The target is UPF0102 protein GX125_07810 from a Bacteroidales bacterium.

Target sequence: METARMKLGRLGEGAACEFLTQRGQTVIERNCRKGRLEIDIVTLDRNGVHFVEVKSRTAPVMAAPEENVTLCKQKKMAQAALRYLNTSKDERLKGDLEVNFDIVAVTFAGEKTLIDYFPNAFIPLYT

Starting minibinder sequence: PPPLPNDPEYAQNGGDIPVTITRSYFNRINRRGVKYIRFDLEEKVFDLHLKDGSRYYVRVEEDQ

Modelled complex:
Amino acid sequence: METARMKLGRLGEGAACEFLTQRGQTVIERNCRKGRLEIDIVTLDRNGVHFVEVKSRTAPVMAAPEENVTLCKQKKMAQAALRYLNTSKDERLKGDLEVNFDIVAVTFAGEKTLIDYFPNAFIPLYT
Amino acid sequence: PPPLPNDPEYAQNGGDIPVTITRSYFNRINRRGVKYIRFDLEEKVFDLHLKDGSRYYVRVEEDQ
């Protein structure tokens, strides 16, 4: 049985994928959950590969766009991205690619779906 | 391809009426470093906010 939260997330991912395609990106993977990988969307364009976090919400009032991802989540996304790139058999991902971590916030407001896209929202730093 | 309007007043007025551009031309704009984009999924309208402060309100048609 699909919960309301799960449905909201699924609809948000769908809207994000449509936006990313309209922006000119190619969606490679959705809802990637291989092992401990937790990546909402993986895309490719002229700027390289994008690992995309989708935030979905229903707005009773049009809230300001939100682009923050916790440091814990950022670390997990970076680890998932590295594993994804190291194990992918997709020929388009071979070679030197720039890696981008993006945020897409999807707001459902009645009959409207508004998307706020923040490319390169964070850069994971590791020592 | 023709340049987009580079008028600060157009950008400041928010472009109440979106300008229609080709996919090829749209892809060239996206090379300017995007701060963020607001997109209306139903209307297929992009509200582009660039890092240099310029703003574009556009609808994209596919190349012929």
């Amino acid at each position: 049985m699909e919960t309301a939260r799960m449905k909201l997330g699924r609809l948000g991912e769908g809207a994000a994928c449509e936006f990313l395609t309209q922006r000119g990106q190619t969606v490679i993977e959705r809802n990637c959950r291989k092992g401990r990988l937790e990546i909402d969307i993986v895309t490719l364009d002229r700027n390289g590969v994008h690992f995309v976090e989708v935030k979905s919400r229903t707005a009773p009032v049009m809230a300001a766009p939100e682009e923050n991802v916790t440091l814990c989540k950022q670390k997990k996304m970076a680890q998932a991205a590295l594993r994804y790139l190291n194990t992918s058999k997709d020929e388009r991902l071979k070679g030197d690619l720039e890696v981008n971590f993006d945020i897409v916030a999807v707001t459902f407001a009645g009959e409207k779906t508004l998307i706020d896209y923040f490319p390169n929202a964070f850069i994971p730093l590791y020592t | 391809p023709p340049p987009l309007p580079n008028d600060p007043e157009y950008a400041q007025n928010g472009g109440d009426i979106p300008v229609t551009i080709t996919r090829s031309y749209f892809n060239r704009i996206n090379r300017r470093g995007v701060k963020y984009i607001r997109f209306d999924l139903e209307e297929k309208v992009f509200d582009l906010h660039l890092k240099d402060g310029s703003r574009y309100y556009v609808r994209v048609e596919e190349d012929q």

Every structure and effect on binding described here is a computed prediction, not a measurement.

## Phe39 to Tyr

In complex with the target, the Phe39 to Tyr variant is predicted to lose much of its affinity. Phe39, on the binder's second strand, packs against target Phe19, Gln22 and Ile115, and its backbone hydrogen-bonds to that of Ile115. With tyrosine, no reliable complex emerges, perhaps because the site has no room for the hydroxyl. The starting design remains the baseline.

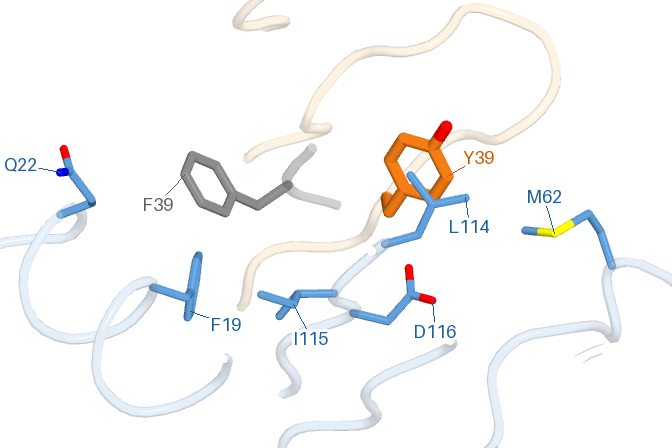
Phe39 to Tyr, overlaid on the earlier pose near target Phe19, Gln22 and Ile115, with the old side chain gray, the new one orange and target residues blue. Dashes in these pictures mark polar contacts in a single prediction; the discussion ignores those that don't recur across predictions.

## Phe39 to Thr

When you put Thr in place of Phe39, predicted affinity rises. Threonine keeps the backbone bond and the Phe19 contact, while binder Leu41 now reaches target Phe19 too. Some contacts are lost, including binder Phe26 against target Arg23, but a small, strand-favoring residue may let the binder settle more comfortably. This variant becomes the baseline.

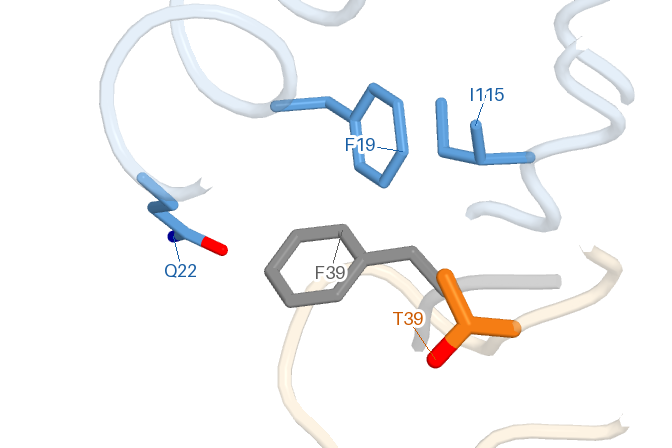
Phe39 to Thr, with target Phe19, Gln22 and Ile115.

## Asn30 to Gln, Glu42 to Pro

Asn30 to Gln together with Glu42 to Pro is expected to weaken binding sharply. Asn30, in the binder's second helix, hydrogen-bonds to target Arg23, and Glu42 sits in a loop near target Glu18. The variant has no dependable pose. Proline could distort the loop beside the paired strands, though the two mutations cannot be separated here.

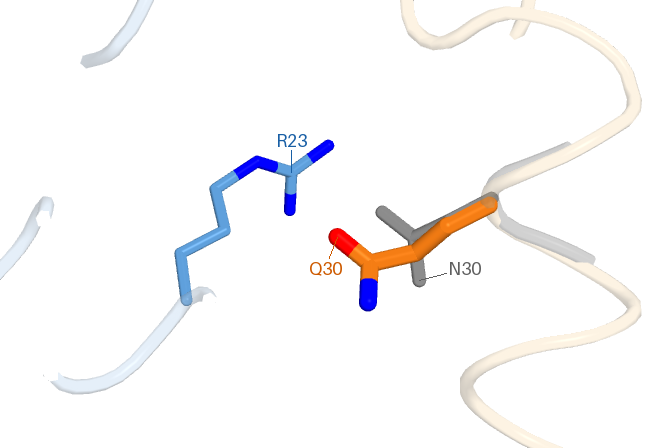
Asn30 to Gln, overlaid on the earlier pose beside target Arg23.

## Glu42 to Gly

Here's the deal with Glu42 to Gly: it is predicted to bind worse. Glycine removes the negative charge near target Glu18 but makes no lasting contact itself, and neighboring Leu41 loses its packing on target Ile115. A floppier loop may cost more than the charge relief gains.

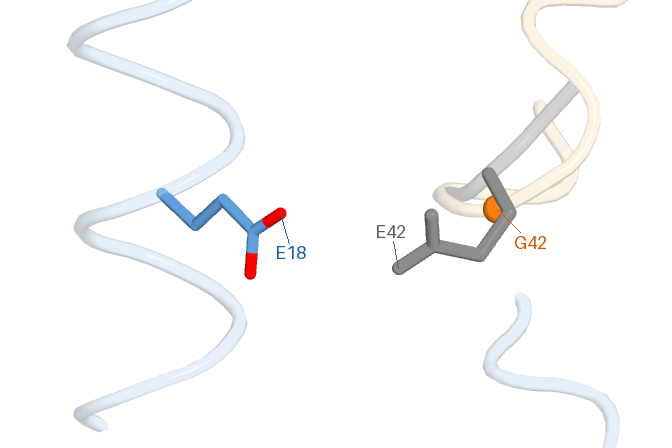
Glu42 to Gly, with target Glu18.

## Thr39 to Val, Asp40 to Leu

Swap in Val for Thr39 and Leu for Asp40, and the modelled binder ends up weaker. Val39 adds packing on target Ile115, but binder Leu41 loses its own contact there. Leu40 only grazes target Thr113 and Leu114, whereas the aspartate rested on Lys112 and Leu114. Either mutation could be responsible.

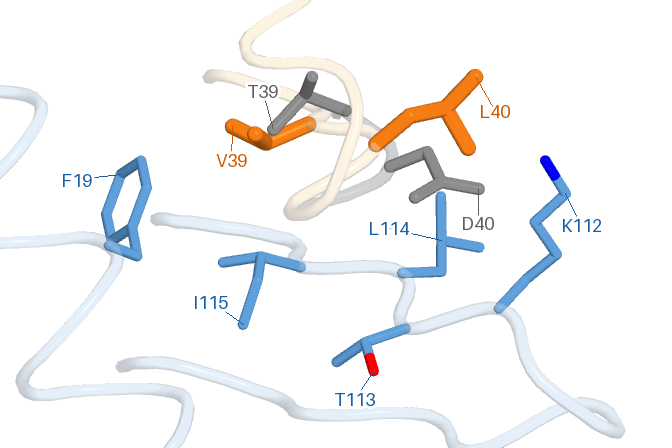
Thr39 to Val and Asp40 to Leu, with target Phe19 and Lys112 through Ile115.

## Asn30 to Ile

The predicted verdict on Asn30 to Ile is much worse binding. Isoleucine cannot make asparagine's side-chain hydrogen bond and hardly reaches target Arg23. A new salt bridge from binder Asp40 to target Lys112 does not compensate, suggesting that the arginine needs a polar partner.

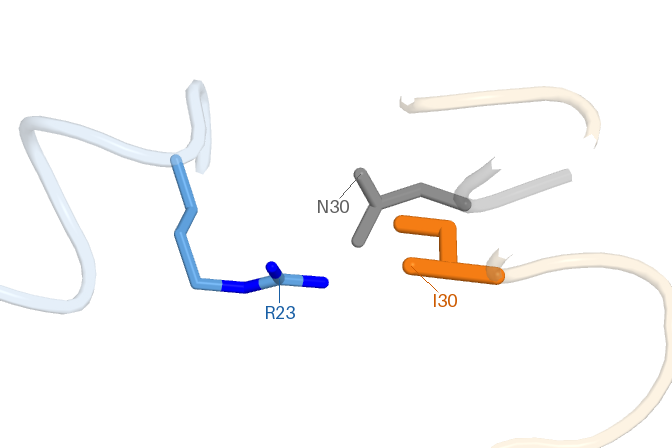
Asn30 to Ile, with target Arg23.

## Glu42 to His

In the modelled complex, Glu42 to His enhances affinity. Histidine only brushes target Glu18 and Thr113, so new contacts hardly explain the gain. More likely it relieves the repulsion with Glu18 without loosening the loop as glycine might. His42 joins Thr39 in the baseline.

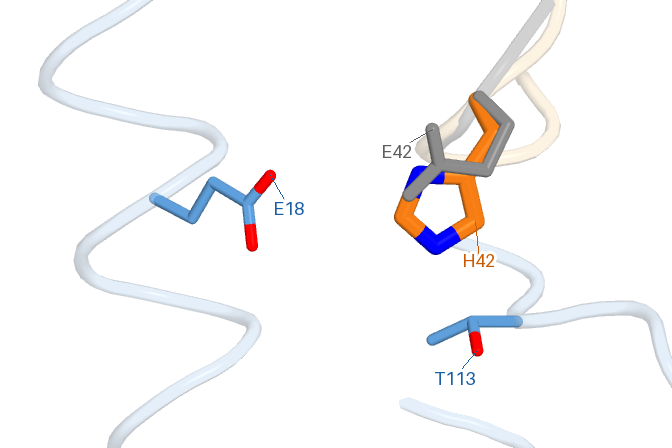
Glu42 to His, with target Glu18 and Thr113.

## Thr39 to Phe

When you change Thr39 back to Phe, predicted affinity falls steeply. In this baseline, threonine packs on target Phe19 and Ile115 and keeps its backbone bond. Restoring the ring leaves no trustworthy pose, which fits a preference for something compact, even though the starting design accommodated phenylalanine.

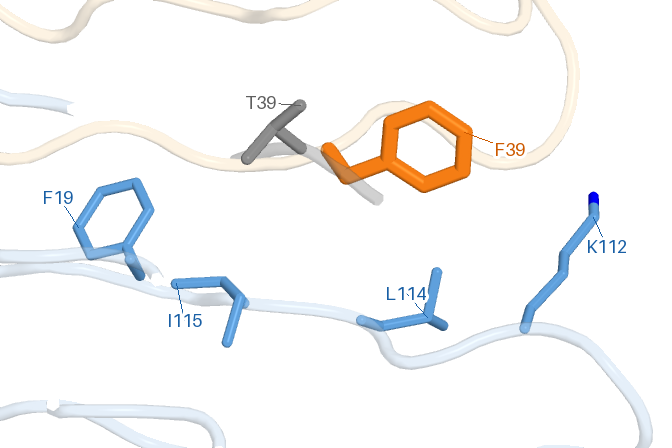
Thr39 to Phe, overlaid on the earlier pose near target Phe19, Leu114 and Ile115.

## Lys35 to His

Lys35 to His is expected to leave binding essentially as it is. At this end of the binder's second strand, both side chains merely skim target Tyr117, Phe118 and Pro119, so there is apparently little to gain or lose. The baseline keeps lysine.

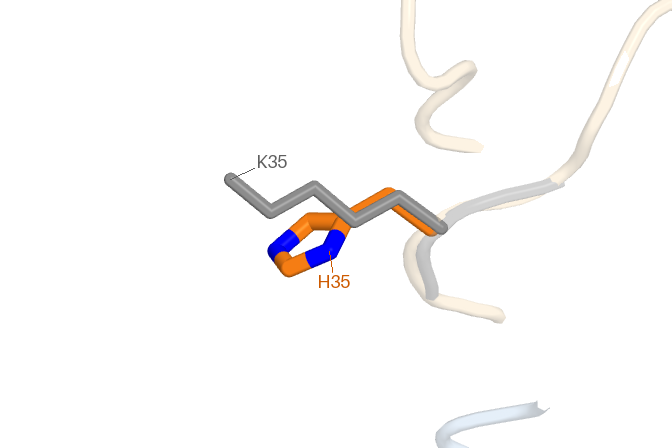
Lys35 to His, with no target residue close enough to be drawn.

## Asn30 to Gln, Thr39 to Phe

With Asn30 to Gln and Thr39 to Phe, the prediction is for worse binding. Gln30 hydrogen-bonds to both the side chain and backbone of target Arg23. Phe39 regains its original contacts, while binder Leu41 loses target Phe19. The drop is smaller than with Phe39 alone, so glutamine may partly offset the ring.

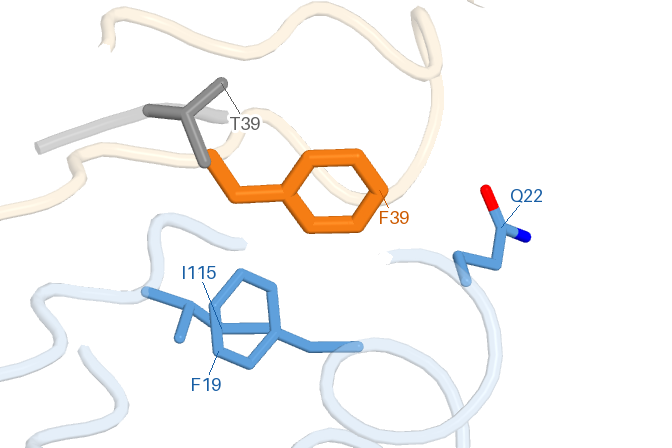
Thr39 to Phe, with target Phe19, Gln22 and Ile115.

## Leu41 to Gln

Swap Leu41 for Gln and the binder is predicted to end up far weaker. From the loop after the second strand, leucine packs against target Ala15, Glu18, Phe19, Thr113 and Ile115. Glutamine retains only the packing and backbone bond with Thr113. Leucine looks like a hydrophobic anchor between the target's helix and strand, a role that suits a polar amide poorly.

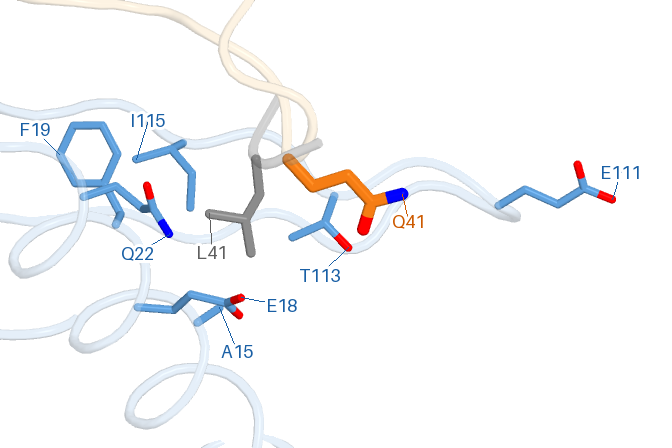
Leu41 to Gln, with target Ala15, Glu18, Phe19, Thr113 and Ile115.

## Lys35 to Arg, Leu41 to Tyr

The computed verdict on Lys35 to Arg with Leu41 to Tyr is worsened binding. Arg35 stays as peripheral as the lysine. Tyr41 hydrogen-bonds to target Glu18 and Gln22 and still packs on Phe19 and Ile115, but gives up side-chain packing on Ala15 and Thr113. A poorer fit at 41 is plausible, although this variant does not isolate it.

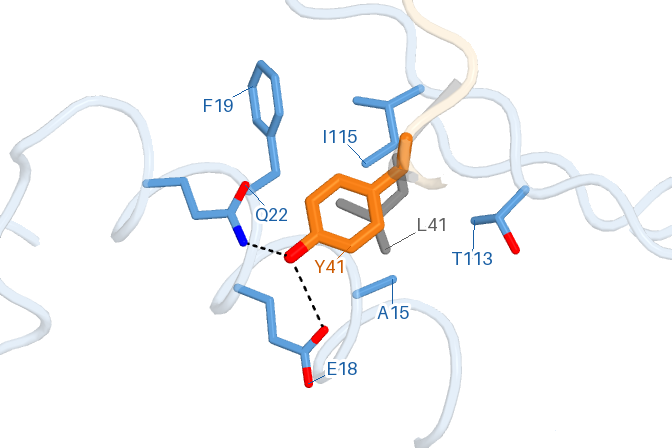
Leu41 to Tyr, with target Ala15, Glu18, Phe19, Gln22, Thr113 and Ile115.

## Arg38 to Phe, Thr39 to Phe

Combining Arg38 to Phe with Thr39 to Phe is predicted to reduce affinity greatly. Arg38, on the second strand, forms a salt bridge with target Asp116 that phenylalanine cannot make, and no convincing complex is found. Phe39 alone has a similar effect, so we learn little about position 38.

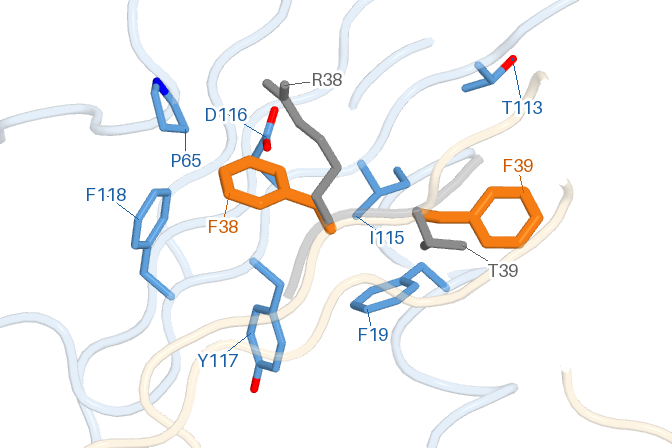
Arg38 to Phe and Thr39 to Phe, overlaid on the earlier pose near target Phe19, Ile115 and Asp116.

## Tyr36 to Ala

When you put Ala in place of Tyr36, modelled affinity drops a long way. This strand tyrosine hydrogen-bonds to target Asp116 and packs on both Asp116 and Phe118. Alanine keeps only the Phe118 contact, so the position seems to need enough reach and polarity to engage the aspartate.

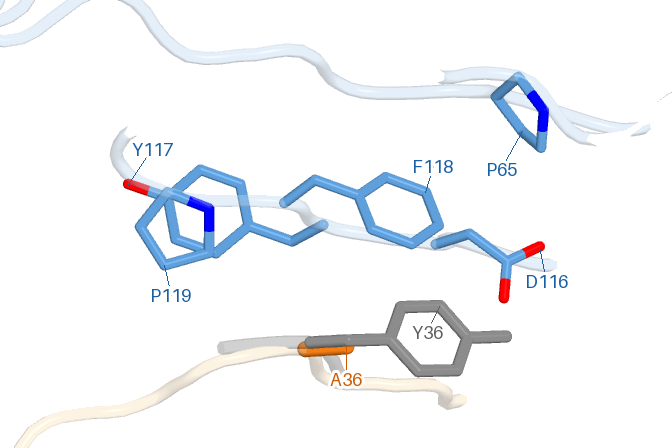
Tyr36 to Ala, with target Asp116, Phe118 and their neighbors.

## Asn30 to Gln, Arg31 to Ala

Asn30 to Gln with Arg31 to Ala is expected to leave binding about the same. Gln30 preserves the hydrogen bond to target Arg23. Ala31, next along the helix, removes a positive charge near target Arg46 but also the packing against it, and binder Tyr36 loses target Asp116. Gains and losses may cancel, and neither mutation is kept.

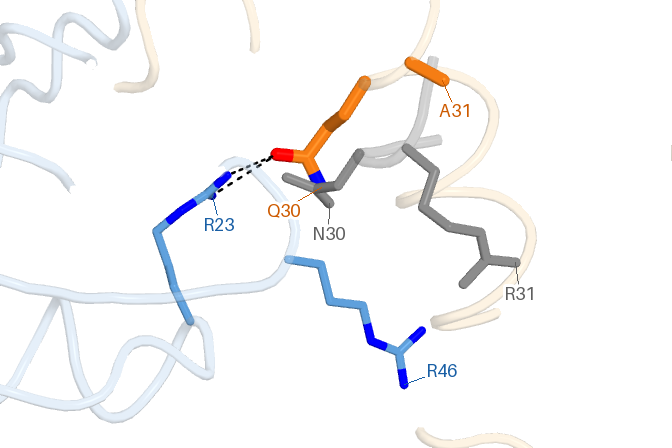
Asn30 to Gln and Arg31 to Ala, with target Arg23 and Arg46.

## Tyr36 to His, Asp40 to Leu

As for Tyr36 to His with Asp40 to Leu, this variant is predicted to bind better. His36 preserves the hydrogen bond to target Asp116 and the packing on Asp116 and Phe118. Leu40 keeps target Lys112 and adds Leu114, which binder Arg38 now contacts too. The extra nonpolar packing may help, but Leu40 also appeared in a weaker variant with Val39, and neither mutation is tested alone. Both enter the baseline.

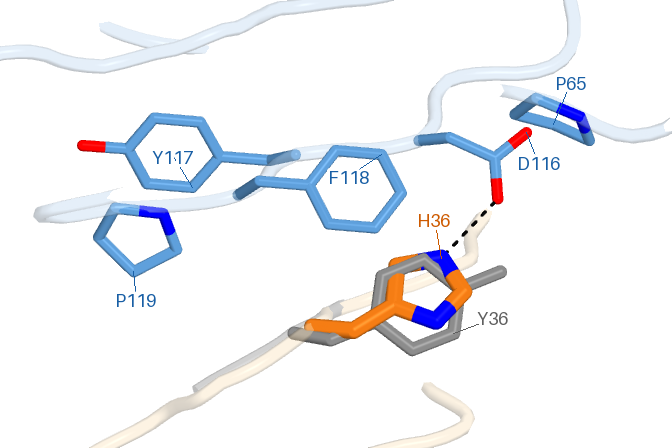
Tyr36 to His, with target Asp116, Phe118 and their neighbors.

## Arg38 to Tyr

Swap Arg38 for Tyr and the result is a much weaker binder in the prediction. Tyrosine still packs on target Leu114 and Asp116, and binder Thr39 gains contact with target Ile115, but the salt bridge to Asp116 is gone. Packing evidently makes a poor substitute for that charge pair.

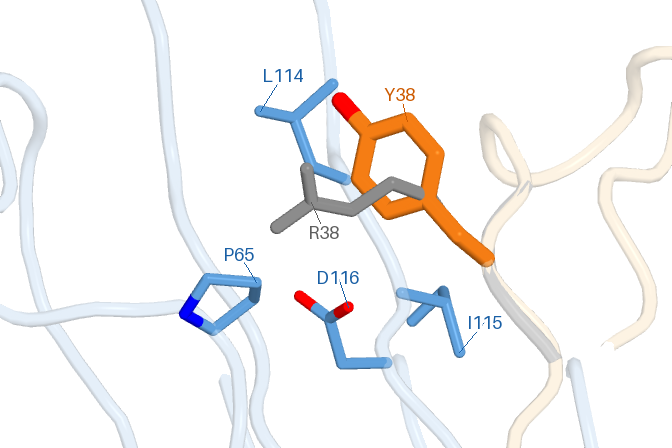
Arg38 to Tyr, with target Pro65, Leu114, Ile115 and Asp116.

## His42 to Asn

For His42 to Asn, the predicted verdict is steady binding. In the current baseline, histidine hydrogen-bonds to target Glu18 and Gln22, and asparagine does the same. A neutral polar side chain appears sufficient, with no need for the ring. The baseline keeps histidine.

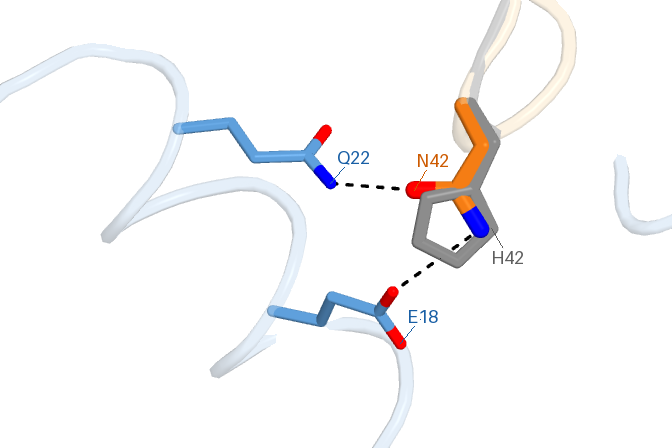
His42 to Asn, with target Glu18 and Gln22.

## What the target wants

The best design carries Tyr36 to His, Phe39 to Thr, Asp40 to Leu and Glu42 to His. It is predicted to bind far better than the starting design, with a confidently modelled interface.

Final sequence: PPPLPNDPEYAQNGGDIPVTITRSYFNRINRRGVKHIRTLLHEKVFDLHLKDGSRYYVRVEEDQ

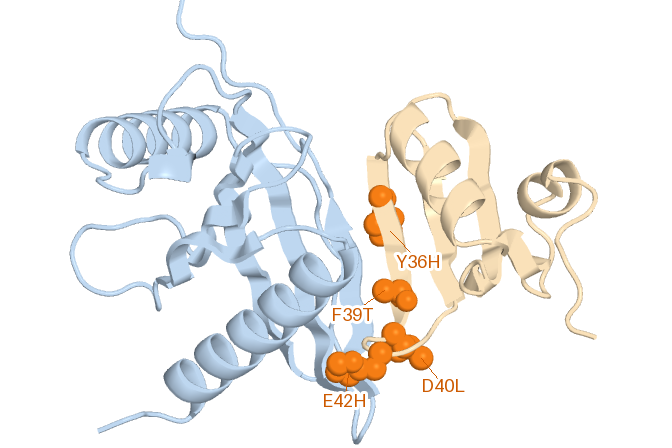
The final complex, with the target pale blue, the binder pale orange and side chains that differ from the start as orange spheres.

The predictions favor a binder that pairs with the target's strand, through backbone bonds from binder positions 37, 39 and 41 to target Tyr117, Ile115 and Thr113. Toward the target's helix, they favor a compact threonine at 39 against Phe19 and a leucine at 41 among Ala15, Phe19 and Ile115. Target Asp116 is best served by arginine at 38 and a hydrogen-bonding ring at 36 that also covers Phe118. Leucine at 40 suits target Leu114, at least alongside His36.

At the edges, the models prefer an amide at 30 for target Arg23, and histidine or asparagine at 42 for target Glu18 and Gln22. Position 35 tolerates histidine, although its lysine forms a salt bridge with target Glu67 in the final model. The predictions argue against aromatic bulk at 39, glutamine at 41, isoleucine at 30, glutamate or glycine at 42, and giving up either the reach of 36 or the positive charge at 38.